Substitutions in a minibinder against an Arthrobacter response regulator

The target was a response regulator transcription factor from Arthrobacter, possibly a single domain of it.

Target sequence: MGTQGRCVVIEEDPDIRGLLCLALSRAGFNVKTESTGAAGVHAVAEDEHVELVTVDVALPDLRGSTVLHALREVSRVPILVISARAEPVDRLTALESGATAYLTKPFRLRELQDLVHTLAPAK

Starting binder sequence: MSILEEIKEKLKKFEWVEFPKKDGKYVLAYDPDENELYVFKGNGYPIIYKGKSLEEVIKKFLKEELGIDD

Computed backbone of the complex, before any changes:
Amino acid sequence: MGTQGRCVVIEEDPDIRGLLCLALSRAGFNVKTESTGAAGVHAVAEDEHVELVTVDVALPDLRGSTVLHALREVSRVPILVISARAEPVDRLTALESGATAYLTKPFRLRELQDLVHTLAPAK
Amino acid sequence: MSILEEIKEKLKKFEWVEFPKKDGKYVLAYDPDENELYVFKGNGYPIIYKGKSLEEVIKKFLKEELGIDD
């Protein structure tokens, strides 16, 4: 798994950002973290080797579907939304805005790891 | 149910949990393969407690961070 590509994690909470970095590094990704939507979009736009983006949509600067639309303007890679919102409309809105998958909190770390391997399989 | 048992049940189910404290929260993550408990305390860098079981590493966390013996 050490040959997985680069993943950008967009998450404002430093501890959840650290948790996600730990979990995704163990899944084999080279993880870059950003704390705002604008910084996350920039990181994805500047790095053609990004193979996966995870985004917690409770960001301080870009709301919900706005960050997803911005990501899709710069990249076609898989986007996993992580969210506390579990209603079907929230999942549908994210998918319609460009998300590839939607993971609700609380989630199992193994569930996250299995999902990202499906979305961005090892080369 | 004790604090130990509450944390234990959530870590068994999800392998992580947010645990409240006076001025914020801990984020706890458990690696069952190595029996390691990762404790995030607000700066994104974890402290790692190592042991022989989930219960042992939770007890270390409770003692070191909350001053709870047993």

Every structure and binding outcome here was predicted, not measured.

Applied to the starting binder, W16F, V27L and Y38F were predicted to disfavor binding. Binder W16 had lain against target I16, L19, F107 and L109 and hydrogen-bonded to the F107 backbone. Phenylalanine, lacking the indole NH, lost that bond and the I16 and L109 contacts. Binder L27 reached target I16, but F38 gave up a hydrogen bond to target R26, and F14 lost its backbone bond to target L109.

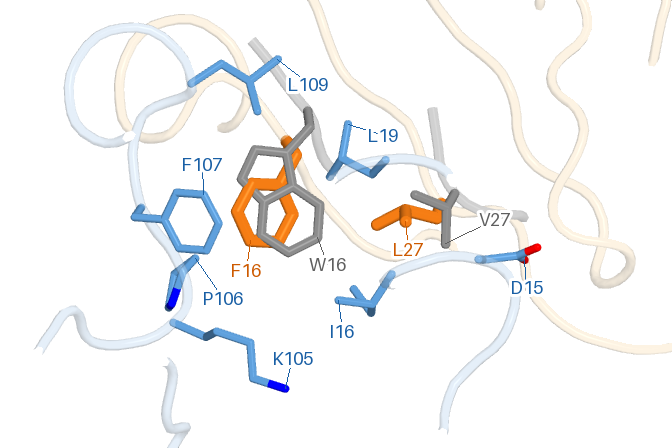
W16F and V27L near target I16, L19, F107 and L109, with old side chains gray, new ones orange and target residues blue. Throughout, dashed lines are the polar contacts of just the one model drawn; some don't hold up in repeat predictions, and the text doesn't count them.

By the model's reckoning, the K13E, Y30F and Y38A mutant was a stronger binder, and it became the current lead. At helix position 13, glutamate gained a backbone hydrogen bond to target R108, and removing a positive charge near that arginine may have helped. Binder A38 gave up the tyrosine's hold on target L22 and R26, which was evidently dispensable. Position 30 made no lasting contact.

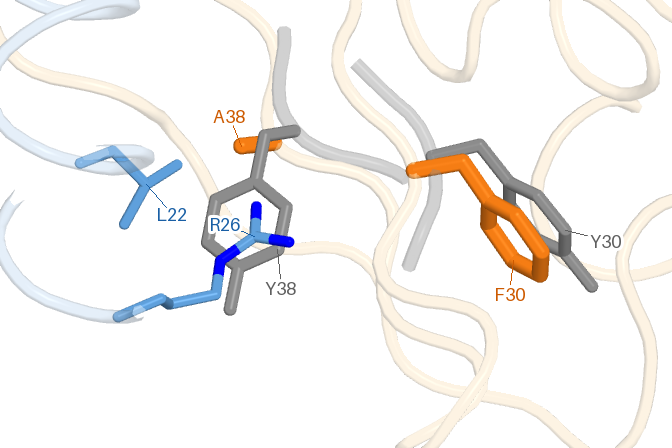
Y38A and Y30F with target L22 and R26.

Relative to the current lead, E13Y with D31Q was expected to bind about the same. Binder Y13 kept the backbone bond to target R108 and also leaned against it, while Q31 hydrogen-bonded to target R26. These contacts brought no net gain, and the lead stood.

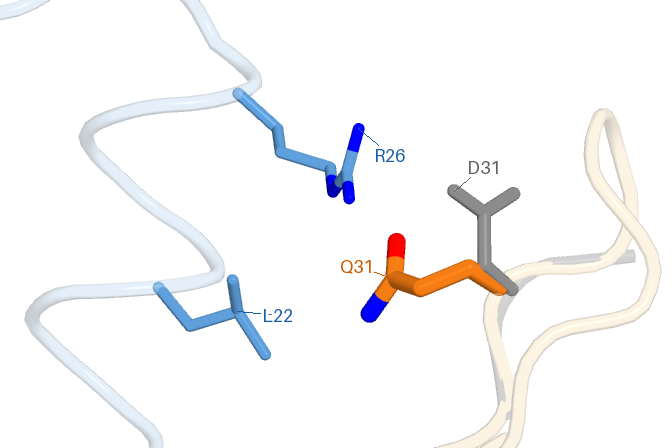
D31Q beside target L22 and R26.

G42L with N43R sharply reduced predicted target engagement. The backbone of binder loop 42–44 had hydrogen-bonded to target D15, and only position 42 still did so. Glycine permits backbone angles that leucine resists, so the loop may have lost the shape needed to cradle the carboxylate.

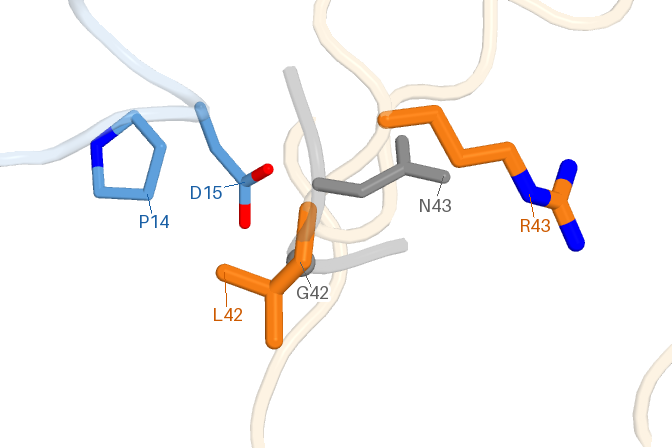
G42L and N43R near target P14 and D15.

Together, F14I, F40H and G42H were predicted to disfavor binding heavily. The model could not place this mutant reliably. Binder F14 had rested on target P106, F107 and R108, F40 had covered target D15, G18 and L19, and G42 had bonded to D15, so separate anchors were disturbed at once.

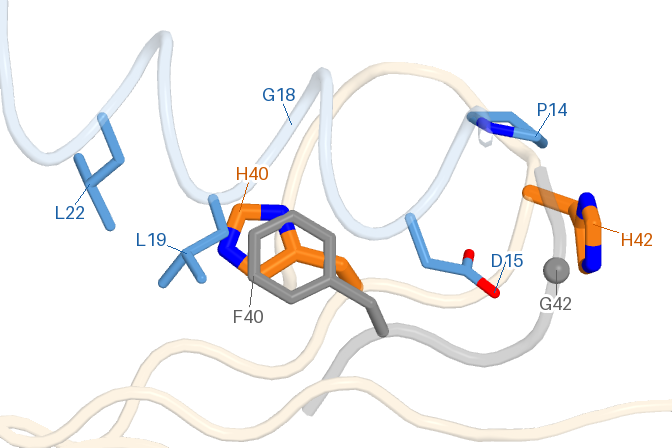
F40H and G42H with target D15, G18 and L19.

The model rated the E15D, E36K and I58V mutant a weaker binder than the current lead. In the binder loop, the shorter D15 still touched target L109 but lost the glutamate's salt bridge to target R110. The other positions made no steady contact, leaving that bridge as a visible but unproven cause.

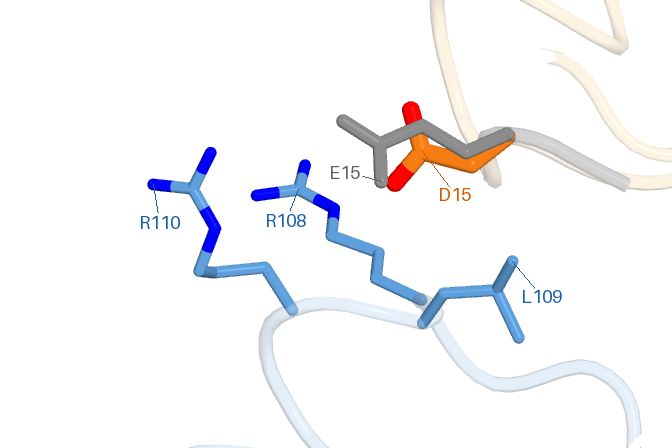
E15D near target R108, L109 and R110.

Compared with the current lead, F14Y, E18D and F40H were expected to bind far worse. No dependable pose emerged. The substitutions added a hydroxyl near target P106 and F107, shortened a side chain touching target I16, and again put polar histidine where phenylalanine had covered target L19.

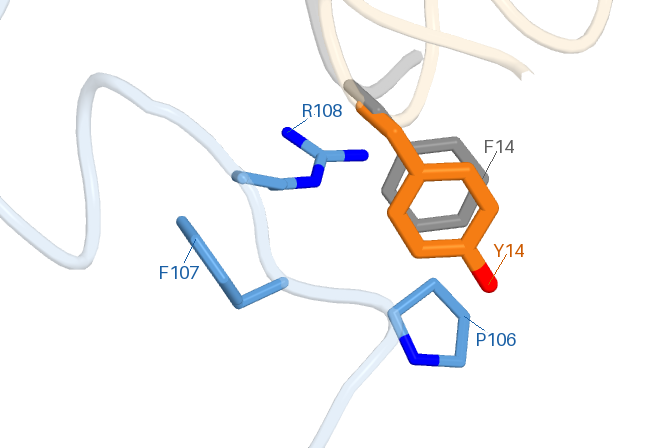
F14Y beside target P106, F107 and R108.

Predicted engagement fell steeply with V27L and F40R. Here too the placement was uncertain. Binder V27 and F40, on neighboring strands, had shared the target helix surface around D15 and L19. Arginine probably suited that largely nonpolar patch poorly despite the nearby aspartate, though leucine may also have crowded it.

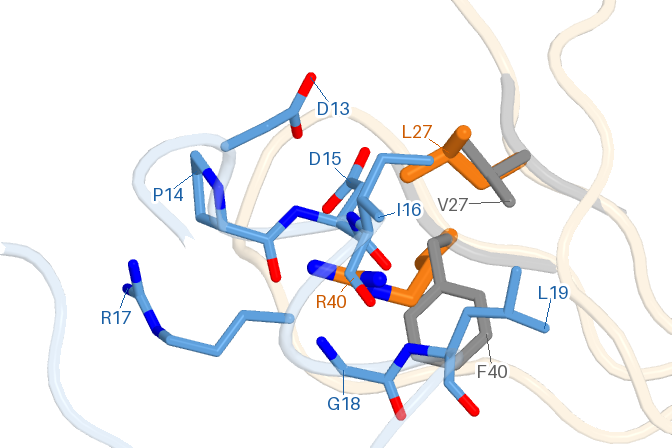
F40R and V27L, laid onto the earlier design's pose, with target D15, I16, G18 and L19.

Applied to the current lead, E13F, E15M and A38Y were predicted to disfavor binding strongly. Binder F13 lost the backbone bond to target R108, M15 lost the bridge to target R110, and F14 lost its backbone bond to target L109. Y38 regained its hydrogen bond to target R26, apparently too little to offset the loosening along that stretch.

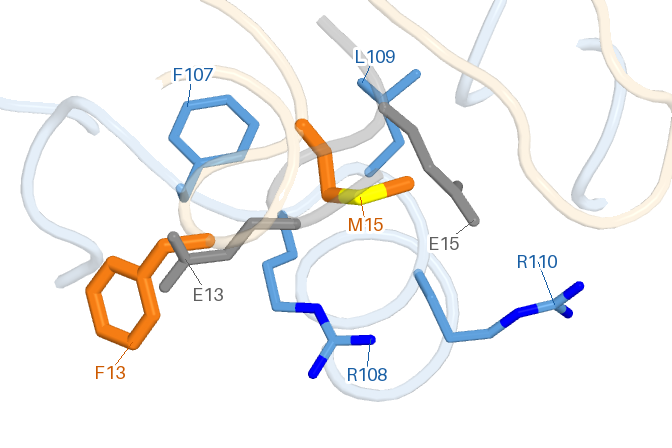
E15M and E13F near target R108, L109 and R110.

By the model's reckoning, the E13T, F14I and W16I mutant was a much weaker binder. Binder T13 kept its backbone bond, but I14 only grazed the target and lost the bond to target L109. Isoleucine at 16 still met target L19 and F107 but lost the hydrogen bond and the rest of tryptophan's reach. The branched replacements probably left the hydrophobic patch underfilled.

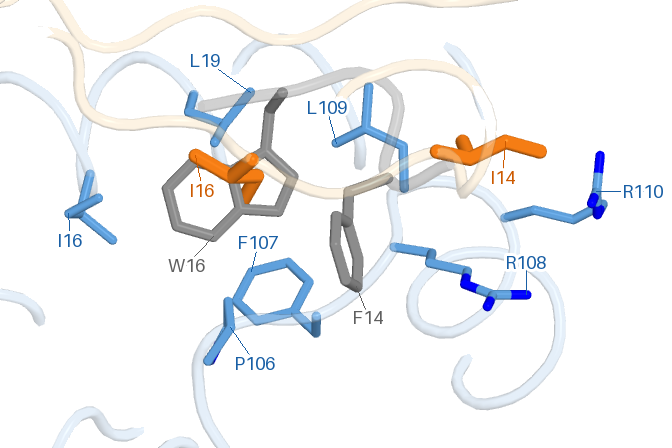
W16I and F14I with target I16, L19, F107 and L109.

Relative to the current lead, F14L with E15G was expected to bind better, and this mutant took over as lead. Binder L14 retained contact with target P106 and R108 and the backbone bond to L109, so no ring was required. G15 surrendered the bridge to target R110, showing that it was not essential. The contacts did not explain the gain, though glycine may have eased the turn out of the helix.

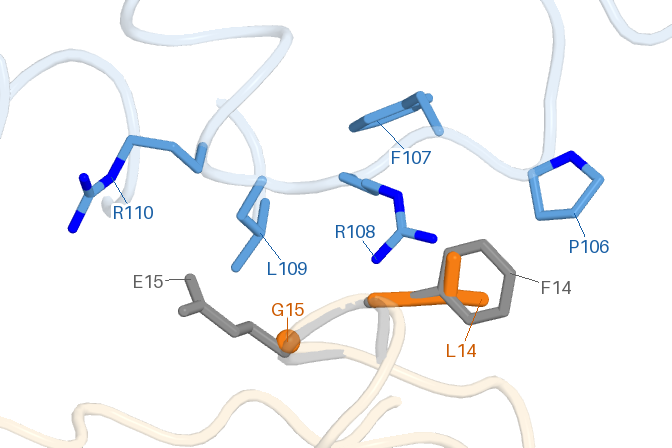
F14L and E15G along target P106 through R110.

Modelled engagement dropped with E36K, A38Y and G42N. Binder E36 had formed a salt bridge with target R26 in this lead, and lysine removed it, bringing a like charge instead. Y38 rested on target L22 and N42 kept the backbone bond to target D15, although losing glycine may have strained the loop.

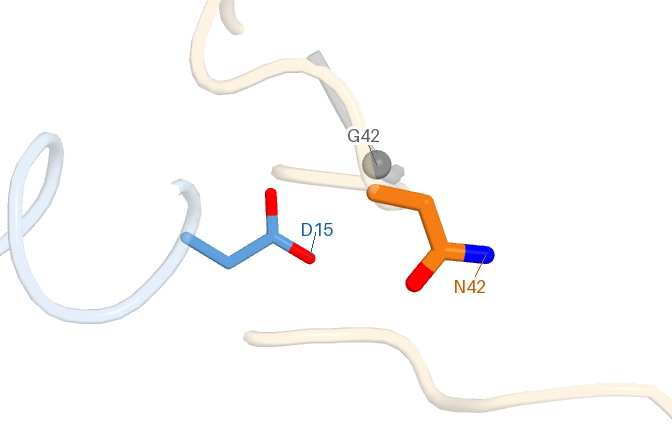
G42N beside target D15.

L14D, E18Q and D69E together were predicted to disfavor binding. Binder D14 held the backbone bond to target L109 but lost leucine's contact with target P106 and R108. Q18 removed a like-charge pairing with target D13, yet barely reached target I16, and the bridge from binder K25 to D13 disappeared. Position 69 made no steady contact.

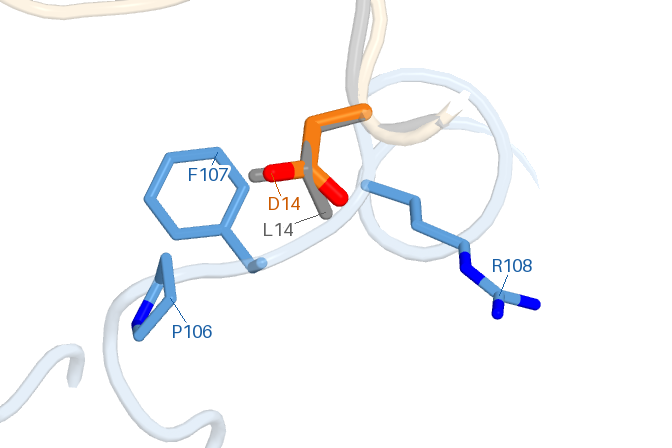
L14D near target P106, F107 and R108.

The model judged the G15D and K41L mutant a weaker binder than the current lead. Binder D15 touched target R108 and L109 and hydrogen-bonded to the L109 backbone, but binder L14 lost its own bond there, perhaps a poor trade. Position 41 only brushed target D15 before and after.

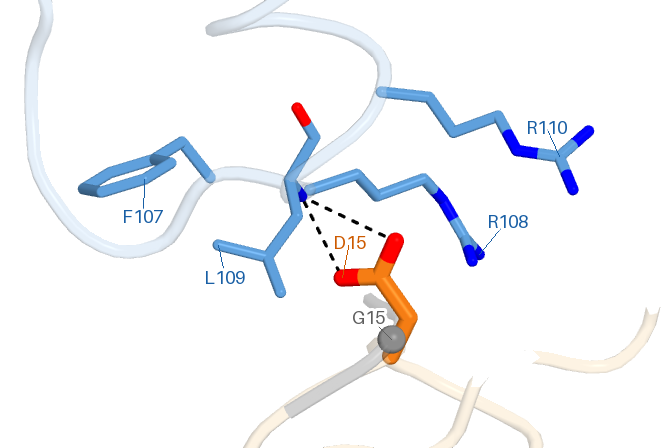
G15D with target R108, L109 and R110.

Against the current lead, K25R with A38Y was expected to bind about equally, and it was not kept. Binder K25 had bridged to target D13, whereas arginine's broader charged group reached both D13 and D15. Y38 settled on target L22, while binder V27 lost touch with target I16.

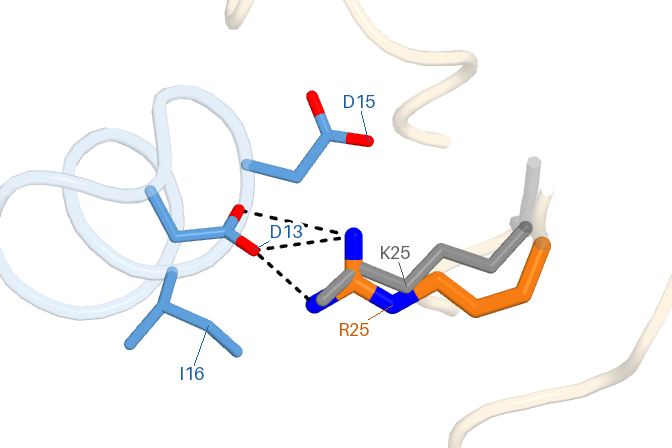
K25R near target D13, D15 and I16.

Predicted engagement was greatly reduced by L14V, D31Q and N43R. Binder V14 kept its backbone bond but no longer reached target P106 or R108. Q31 swapped a salt bridge with target R26 for a hydrogen bond, and R43 only skimmed target D15. Since D31Q had been tolerated earlier, suspicion fell on the other substitutions.

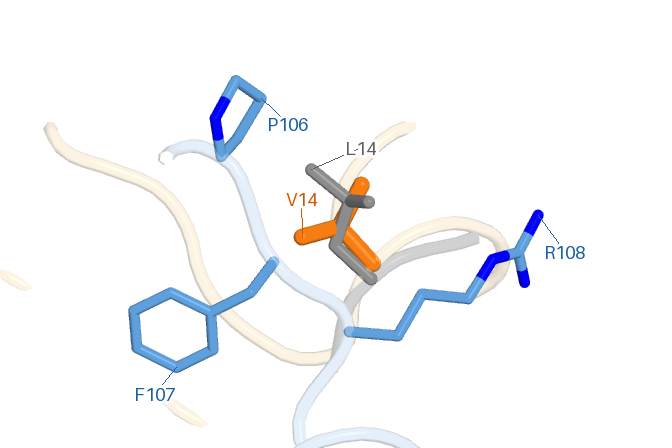
L14V beside target P106, F107 and R108.

Applied to the current lead, V17Y, P20V and K25R were predicted to favor binding, and all were carried forward. Binder R25 again bridged target D13 and D15, and the like-charge pairing of binder E18 with D13 disappeared. Strand positions 17 and 20 made no lasting target contact. Since K25R had brought no gain alongside A38Y, they may have helped indirectly, perhaps by replacing proline with a better strand former.

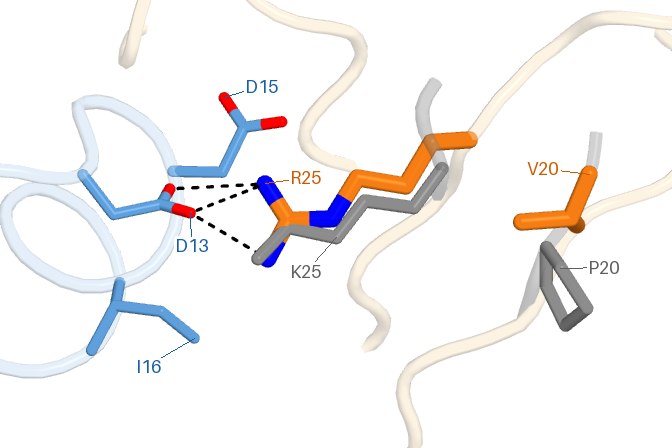
K25R and P20V with target D13, D15 and I16.

By the model's reckoning, the L14R, W16Y and K41R mutant was a weaker binder. Binder Y16 preserved the hydrogen bond to the target F107 backbone but lost target I16, suggesting that tryptophan's size also mattered. R14 touched target P106 instead of R108, which may have repelled it. Position 41 remained marginal.

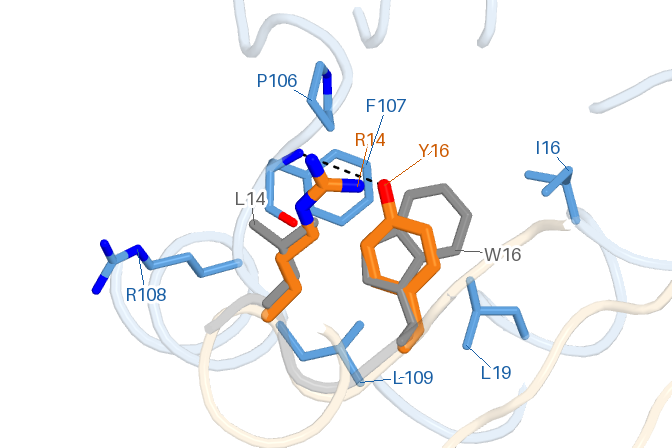
W16Y and L14R near target I16, F107, R108 and L109.

Relative to the current lead, D31F with G42L was expected to bind worse. Binder F31 spread over target L22, A23, R26 and L109 but lost its salt bridge, and binder E34 and E36 paired with R26 instead. As in the earlier G42L mutant, binder G44 lost its bond to target D15, which may have outweighed the added nonpolar contact.

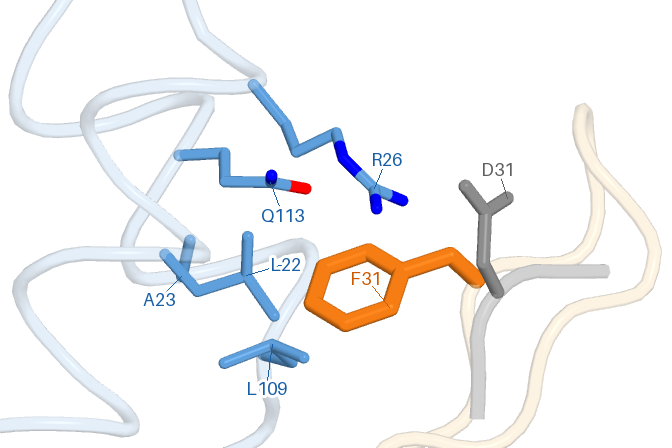
D31F with target L22, A23, R26 and L109.

The best design carried K13E, F14L, E15G, V17Y, P20V, K25R, Y30F and Y38A. It was predicted to bind far better than the starting binder, with a confidently modelled interface.

Final binder sequence: MSILEEIKEKLKELGWYEFVKKDGRYVLAFDPDENELAVFKGNGYPIIYKGKSLEEVIKKFLKEELGIDD

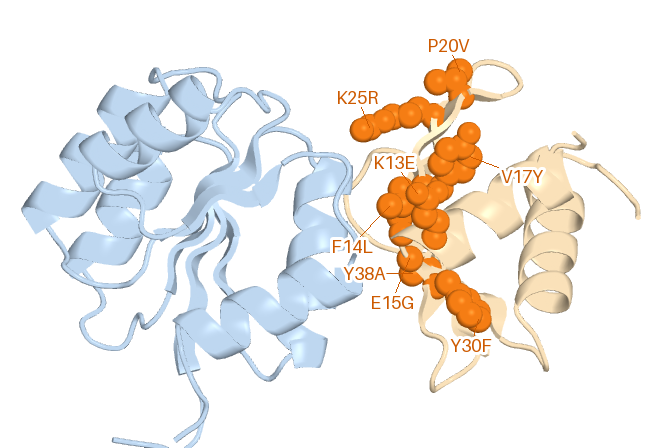
The final complex, with the target pale blue, the binder pale orange and side chains that differ from the start as orange spheres.

No substitution was tested alone, so these preferences are inferences. The predictions favored a hydrophobic center: binder W16 covering target I16, L19, F107 and L109 and bonding to the F107 backbone, with compact V27 and aromatic F40 against the target helix around L19. Beside it, they favored leucine at binder 14, followed by glycine, with backbone bonds from positions 13 and 14 to target R108 and L109. At the edges, they favored binder R25 facing target D13 and D15, glycines 42 and 44 offering their backbone to D15, and D31 facing target R26, although glutamine was tolerated there. Alanine sufficed at binder 38.

The predictions went against mutants with smaller residues at binder 16, histidine or arginine at 40, leucine at 27, any tested replacement for G42, arginine at 43, or beta-branched or charged residues at 14. Added contacts repeatedly failed to improve predicted binding when an existing backbone hydrogen bond was lost.